# Holding a Lysine-Rich, Strand-Edged Surface

How does a small protein grip a surface that is greasy, polar and positively charged all at once? That is the problem this site poses. Aromatic rings and a few aliphatic side chains offer something to pack against, strands offer polar groups that want hydrogen-bond partners, and lysines scattered around them call for negative charge. A binder has to answer all three, each in the right place.

The target is a bacterial YbjN domain-containing protein. The structures and the outcomes below are all computed predictions, and no experiment has tested them.

Target sequence: MSVARDPTSLARIQGDVQPVTDDSLKATLDGMGYEPKKLSKGFLISIKRDSWTYYIQLVLSSDSSKLGFNSNLGAVESPEAVTAEQWKKLLVSNEDIDPSFFYFDESHKKLYLHRSLDNRSLSASFLRQQIDNFCANIKSTGDLWKFTK

Starting binder: EEEEDEMSEEEEKKYLRLLKRVVRRLYRKHKKKLKGMSIEEMMDEIMVEMMAESFDGPEDEGYDYEDYPLPPKPLSKRFLKKFRKILEEVISE

A model of the two together, with the target as the first chain:
């Protein structure tokens, strides 16, 4: 059996993808055709697909080590009126949609889908794959968060 | 058990009233950019601005963050028809 070459050695020879900055993230999203809109933090993109429009905030963490994805799934005006079974289904679904997970902003009573990626090797093709998968997670879980407004 | 997938008529009227206030403000704010766009392009742009405000927080217009109208998912033909009507009314003001 032959010894496989070390993949990291080949990556060093060809040069590594650099961490994204706000400027390079915007340029990458523009190149993908997403037309990013600057927010106070990060960028908003919108994606029209099959009668859904997905709105995704892409934001670097404060130390720029992570790239975050957030989608506002709607308001939960009365969180106590949402049943334990409804909350449980969201928690259970987190296993199926990894690395996405549901996040409840209690102060603003908004449900979000969130994903966080390491900002060390984000190629454009990988970023597109992640965006597509995140949209798929939003759609596939839609029945679980119908209680939002 | 109740099967409630839609707003009541009262809730819908309140939602559409709030939506019109937001659409009017955003149209007014972004009028230069919106100039020359088709109605469909304007609708898309205003929905993007609405969603951007939902992340950044609305300006000091007296809207509570919790009451801020969000586009439904999915964007039904019924909703788009009502949104178009609202935008047309705002444009003609």
């Amino acid at each position: 059996m032959s010894v496989a070459r070390d993949p990291t050695s080949l990556a060093r020879i060809q040069g590594d993808v650099q961490p994204v900055t706000d400027d390079s993230l915007k340029a990458t999203l523009d190149g993908m055709g997403y037309e990013p809109k600057k927010l106070s933090k990060g960028f908003l993109i919108s994606i029209k697909r099959d009668s859904w429009t997905y709105y995704i905030q892409l934001v670097l963490s404060s130390d720029s080590s992570k790239l975050g994805f957030n989608s506002n799934l709607g308001a939960v005006e009365s969180p106590e009126a949402v049943t334990a079974e409804q909350w449980k289904k969201l928690l259970v679904s987190n296993e199926d949609i990894d690395p996405s997970f549901f996040y409840f902003d209690e102060s603003h009573k908004k449900l979000y889908l969130h994903r966080s990626l390491d900002n060390r090797s984000l190629s454009a093709s990988f970023l597109r794959q992640q965006i597509d998968n995140f949209c798929a997670n939003i759609k596939s879980t839609g029945d679980l968060w119908k209680f939002t407004k | 058990e109740e099967e409630e997938d839609e707003m009541s008529e009262e809730e819908e009227k309140k939602y559409l009233r709030l939506l019109k206030r937001v659409v009017r403000r955003l149209y007014r704010k972004h009028k230069k950019k919106l100039k020359g766009m088709s109605i469909e392009e304007m609708m898309d742009e205003i929905m993007v601005e609405m969603m951007a405000e939902s992340f950044d927080g609305p300006e000091d217009e007296g809207y509570d963050y919790e009451d801020y109208p969000l586009p439904p998912k999915p964007l039904s033909k019924r909703f788009l028809k009502k949104f178009r009507k609202i935008l047309e009314e705002v444009i003609s003001e």

The binder is a helical miniprotein. Its second helix and the loop after it carry most of the contacts. Each variant is compared with the reference, the best design so far, and replaces it only if predicted to bind better.

## Helix 2 beside L39 and S40

Begin with F55S/L75I. In the reference, the binder's F55, on helix 2, packs against target residues L39, L44, Q57, N70, S71 and Y112. L75, in the loop, packs on T53. True or false: this pair of substitutions makes a weaker binder?

Prediction: true, it becomes weaker, and the reference stands. S55 keeps only L39, I75 moves to the target's Y55, and the whole binder shifts on the surface. A likely reason is that serine is too small and polar to replace the phenylalanine ring, though L75I came along and its share is unknown.

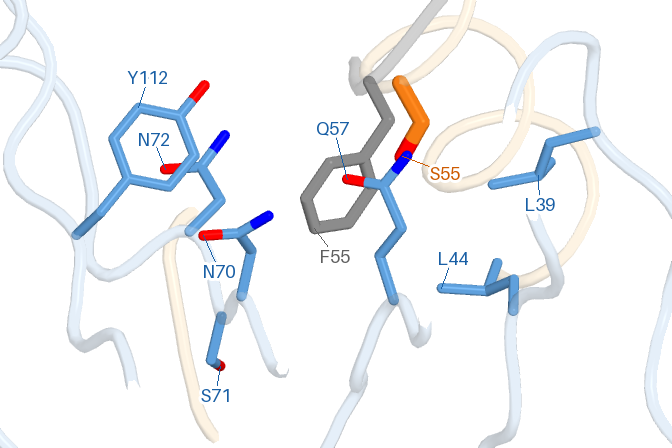
F55S, with the old side chain in gray, the new one in orange and target residues L39, L44, Q57, N70, S71, N72 and Y112 in blue. Only one of the repeated predictions is pictured each time, with dashes for its possible hydrogen bonds; the text goes by what most predictions agree on, which may be fewer bonds.

Next, E49D/D56F. Both positions are on helix 2. E49 packs on the target's K37 and forms a salt bridge with it; D56 packs on L39 and S40 and hydrogen-bonds both the backbone and the side chain of S40. Does this variant bind better?

Prediction: no, it binds worse, and the reference is kept. D49 still pairs with K37, but F56 touches only L39. Phenylalanine's side chain cannot form the hydrogen bonds that aspartate gave S40, which may be the cost, though two substitutions were made.

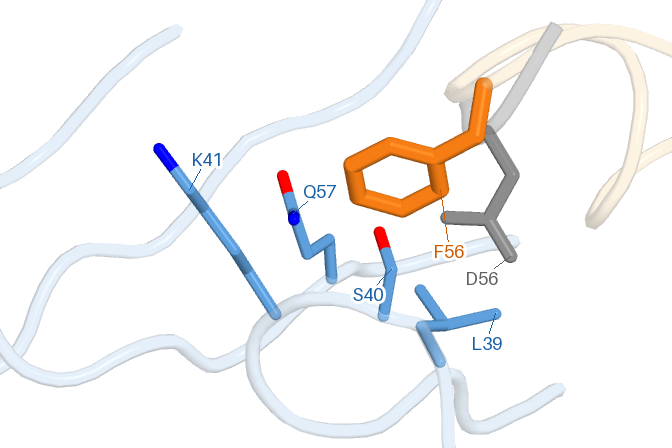
D56F, with target residues L39, S40, K41 and Q57.

Now D56S on its own, removing the same aspartate and its hydrogen bonds to S40. Serine is also polar. Is the substitution harmful or helpful to the complex?

Prediction: harmful, so the reference is unchanged. S56 makes only slight contact with S40, and the binder's M51 loses its packing on L44. Being polar is evidently not enough here; serine is shorter than aspartate and uncharged, and that probably explains the lost grip.

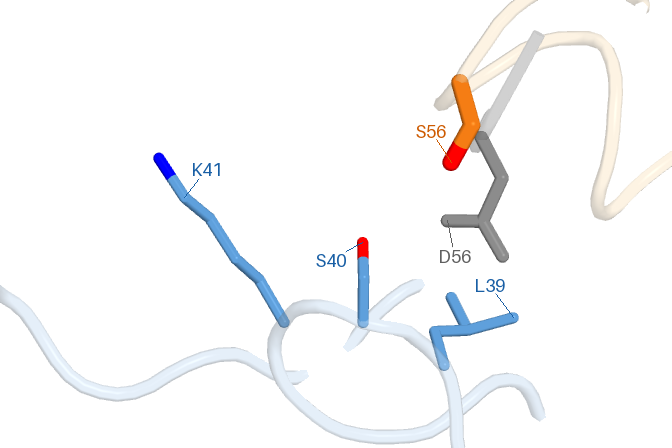
D56S, with target residues L39, S40 and K41.

What of a larger side chain? D56Y/E66D puts tyrosine at 56 and shortens the acid at 66, a loop residue with only light contact with E77, S107, H108 and K110. True or false: the binder becomes weaker?

Prediction: true, weaker again, with no change of reference. Y56 leaves S40, packs on the target's Y112 and hydrogen-bonds it through its own backbone. D66 only grazes A75 and E77. Losing the S40 hydrogen bonds is a plausible cause, but this pair cannot isolate it.

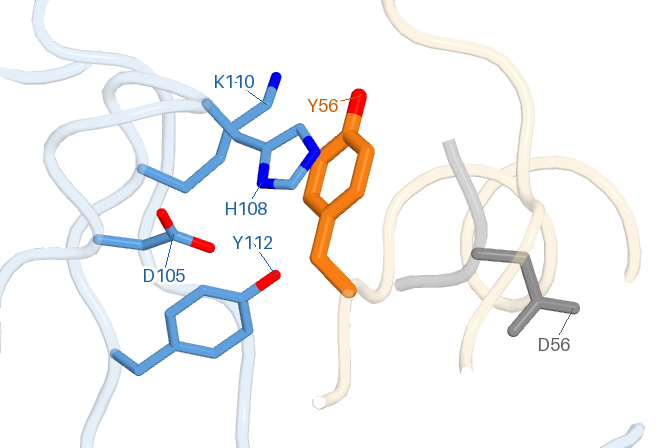
D56Y, with the old binder laid onto the new pose and target residues D105, H108, K110 and Y112.

## Where helix and loop approach the target's Y55

M51L/P74R changes one residue on helix 2 and one in the loop. M51 packs on the target's L44 and Y55, and P74 packs on W52. Does this variant bind better?

Prediction: no, worse, and the reference remains. L51 keeps both of M51's contacts, while R74 has only faint contact with S51 and W52. The binder shifts, and D44, on helix 2, loses its salt bridge with K48. That lost charge pairing may contribute, but the contacts do not say which substitution moved the binder.

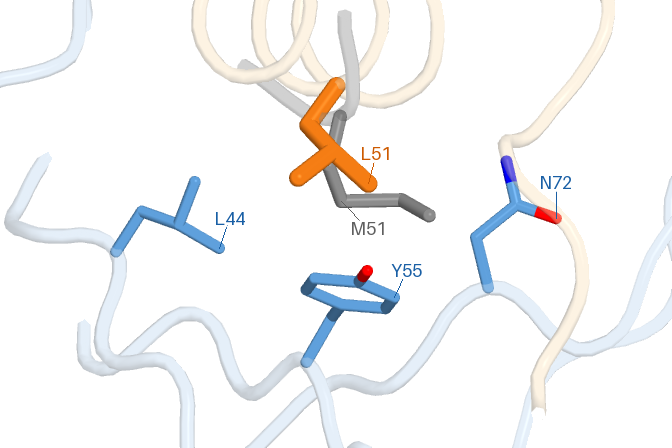
M51L, with target residues L44, Y55 and N72.

The same helix position changes in M51Y/L75Q, this time with a loop residue that packs on T53. Is the pair harmful or helpful?

Prediction: helpful, and this variant becomes the reference. Y51 keeps the target's Y55 but gives up L44. Q75 hydrogen-bonds T53 and Y55, and its backbone pairs with that of S51. Glutamine probably suits this polar strand better than leucine, which has no side-chain hydrogen bonds to offer. How much Y51 adds is unresolved.

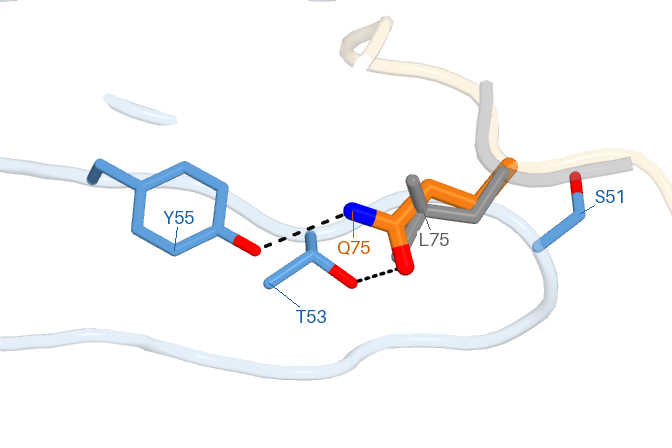
L75Q, with target residues S51, T53 and Y55.

## The acidic loop, and S40 once more

In the new reference, the loop residue E66 has no steady contact with the target. E66D keeps the charge and shortens the side chain. True or false: this makes a weaker binder?

Prediction: false; binding barely shifts, and the reference is retained. D66 forms a salt bridge with K109, and nearby Y65 packs on K110. Opposite charges explain the bridge, but the contacts do not explain why it brings no predicted gain.

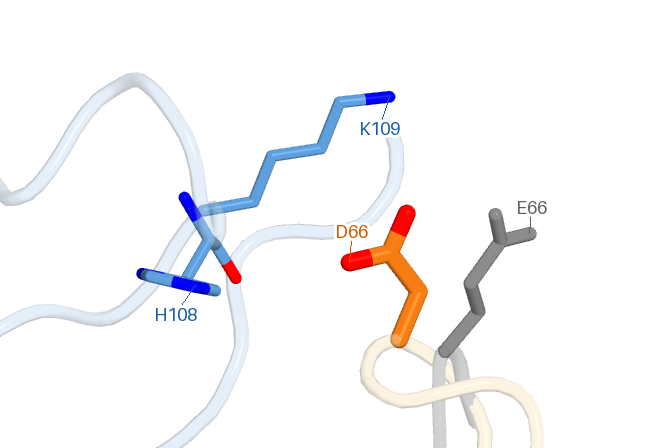
E66D, with target residues H108 and K109.

Back on helix 2, D56Y is tried alone in the improved reference, where D56 still packs on L39 and S40 and hydrogen-bonds S40. Does it make a better binder?

Prediction: no, a worse one, so D56 stays. Y56 packs on S40 without a hydrogen bond, and F55 loses L39. Tyrosine is bulkier and lacks the negative charge, so it probably cannot reproduce aspartate's hold on S40.

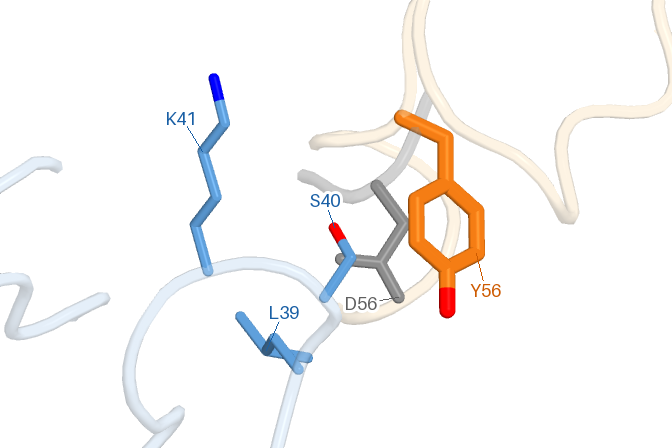
D56Y, with target residues L39, S40 and K41.

## The loop along W52 and the strands

Y65D/P74R changes two loop residues. Y65 has no steady contact in the reference, and P74 packs on W52. Is the variant harmful or helpful?

Prediction: helpful, and it is carried forward. D65 now packs on H108 and K110, and R74 keeps W52. An acid beside a lysine is a sensible match of charge, but the gain belongs to the pair. P74R also appeared in the weaker M51L/P74R, so its effect may depend on its surroundings.

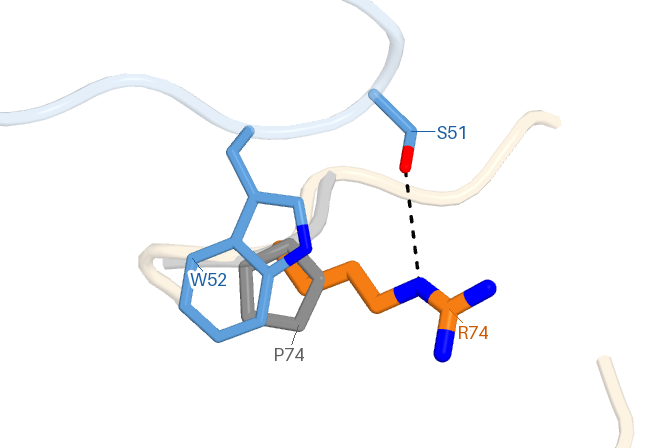
P74R, with target residues S51 and W52.

K73Q swaps a charged loop residue for a neutral one. K73 packs on W52, L73 and W145 of the target, pairs backbone to backbone with T53, and reaches the backbone of N72 with a side-chain hydrogen bond. True or false: the substitution weakens the binder?

Prediction: false, it becomes stronger, and Q73 enters the reference. Q73 keeps W52, T53 and N72, gives up L73 and W145, and adds packing on the target's Y55 with hydrogen bonds to that residue's backbone and to S71. Glutamine's side chain can both give and accept hydrogen bonds, which likely suits this polar stretch.

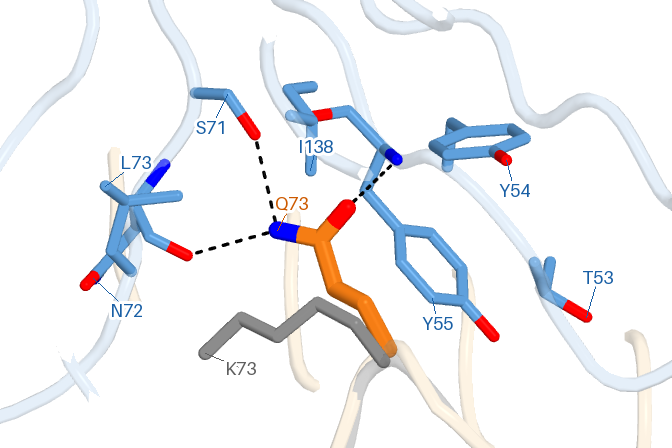
K73Q, with target residues T53, Y54, Y55, S71, N72, L73 and I138.

## F55 and the outer contacts

F55I returns to the helix 2 ring that packs on L39, L44, Q57, N70, S71 and Y112. Does isoleucine make a better binder?

Prediction: no, it is no different, and F55 stays in the reference. I55 holds only L39 and Q57. It is still hydrophobic and fairly large, which may be enough to preserve binding.

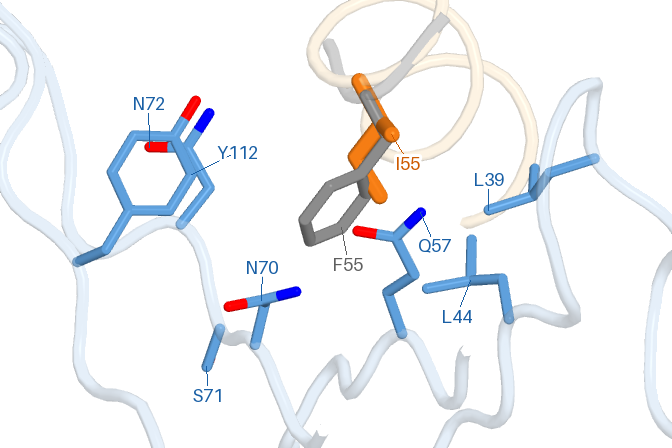
F55I, with target residues L39, L44, Q57, N70, S71, N72 and Y112.

F55Y/R74N keeps the ring at 55 but adds a hydroxyl, and trades the arginine that packs on W52 for asparagine. Harmful or helpful?

Prediction: neither; roughly neutral, and the reference holds. The binder's new Y55 loses Y112 but hydrogen-bonds the backbone of the target's Y55, N70 and N72. N74 keeps W52 and hydrogen-bonds S51. Elsewhere, E66 loses its salt bridge with K109 and Q73 its bond to the backbone of the target's Y55. Gains and losses may simply offset.

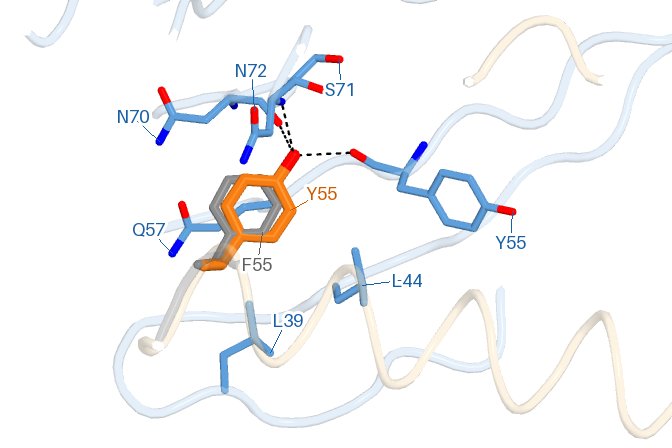
F55Y, with target residues L39, L44, Y55, Q57, N70, S71 and N72.

E11R/F55L reverses a charge on helix 1, where E11 forms a salt bridge with K149, and puts leucine at 55. True or false: the binder becomes weaker?

Prediction: false; its binding barely shifts, and the reference is kept. R11 now sits near K149 with the same charge, and L55 holds L39 and Q57. Leucine, like isoleucine, is still hydrophobic. The contacts do not show why losing the salt bridge costs so little.

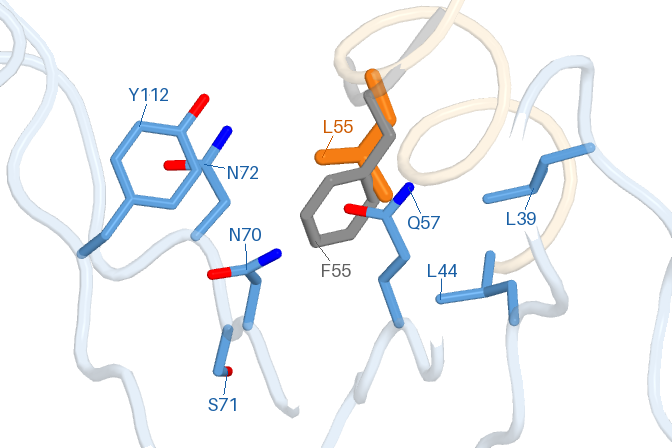
F55L, with target residues L39, L44, Q57, N70, S71, N72 and Y112.

E2Q/D65W alters E2, near the start of the chain and out of contact, and D65, the loop acid that packs on H108 and K110 and pairs with K110's charge. Does this make a better binder?

Prediction: no, it is no different, and the reference stays. Q2 and W65 both lack steady contact. Tryptophan cannot replace the salt bridge, yet no penalty is predicted, and the contacts do not settle why.

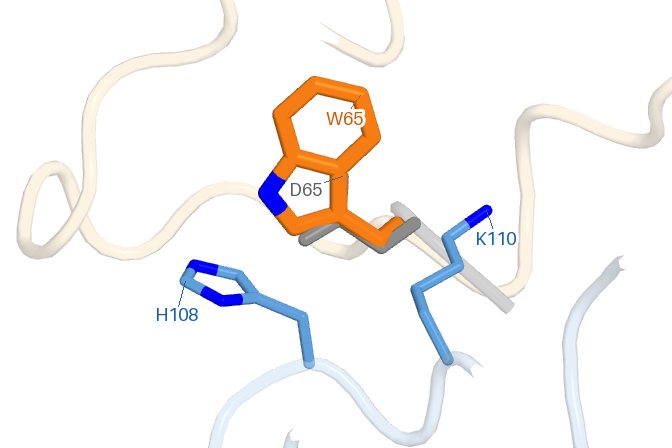
D65W, with target residues H108 and K110.

Finally, Y51T/D56L alters two helix 2 residues: Y51, packed on the target's Y55, and D56, bound to S40. Harmful or helpful?

Prediction: harmful, and the reference is not replaced. T51 touches L44 and Y55, but L56 has no steady contact, and F55 loses L44, N70 and S71. Leucine cannot make aspartate's hydrogen bonds, a likely part of the cost, though Y51T may share it.

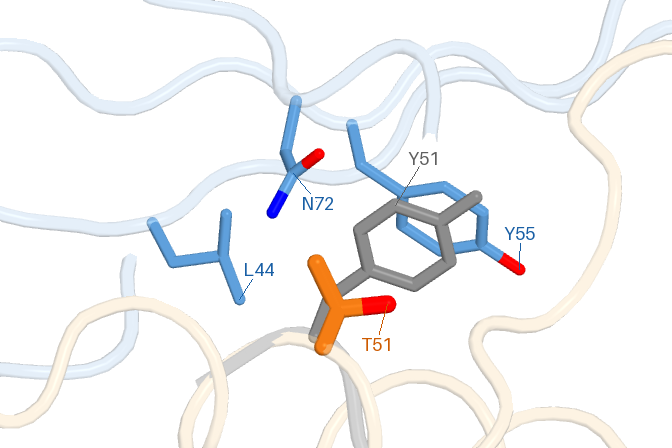
Y51T, with target residues L44, Y55 and N72.

## The design that remains

The best design is the reference reached with K73Q. It carries M51Y, Y65D, K73Q, P74R and L75Q, and is predicted to bind far better than the start.

Final binder: EEEEDEMSEEEEKKYLRLLKRVVRRLYRKHKKKLKGMSIEEMMDEIMVEMYAESFDGPEDEGYDDEDYPLPPQRQSKRFLKKFRKILEEVISE

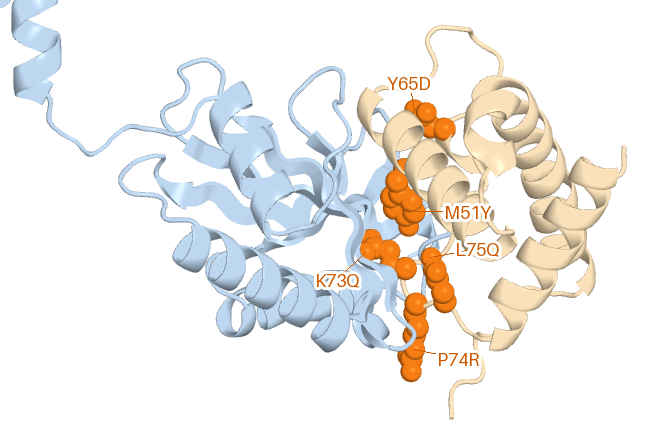
The whole final complex, with the target in pale blue, the binder in pale orange and the side chains that differ from the start as orange spheres.

## What this target wants from a binder

The predictions favor, most clearly, aspartate at 56. Serine and tyrosine each weaken the binder when tried alone, and phenylalanine and leucine appear only in weaker pairs. The common loss is the hydrogen bonding to S40.

Position 55 wants a sizeable, mostly hydrophobic side chain. Isoleucine alone is tolerated, as are leucine and tyrosine in pairs; the small, polar serine came with a weaker prediction.

Along the strands, glutamine at 73 is favored by a single substitution. Glutamine at 75 is favored too, but arrived with Y51, so their shares remain unknown. At 74, arginine and asparagine can both keep W52, though arginine's results vary with its partners.

Toward the lysines, acids at 44, 49 and 66 match the charges of K48, K37 and K109. Aspartate and glutamate look interchangeable at 66, and the acids at 11 and 65 seem dispensable, at least in the pairs tried. What to avoid, then, is giving up D56, or shrinking F55 to a small polar residue, in exchange for contacts elsewhere.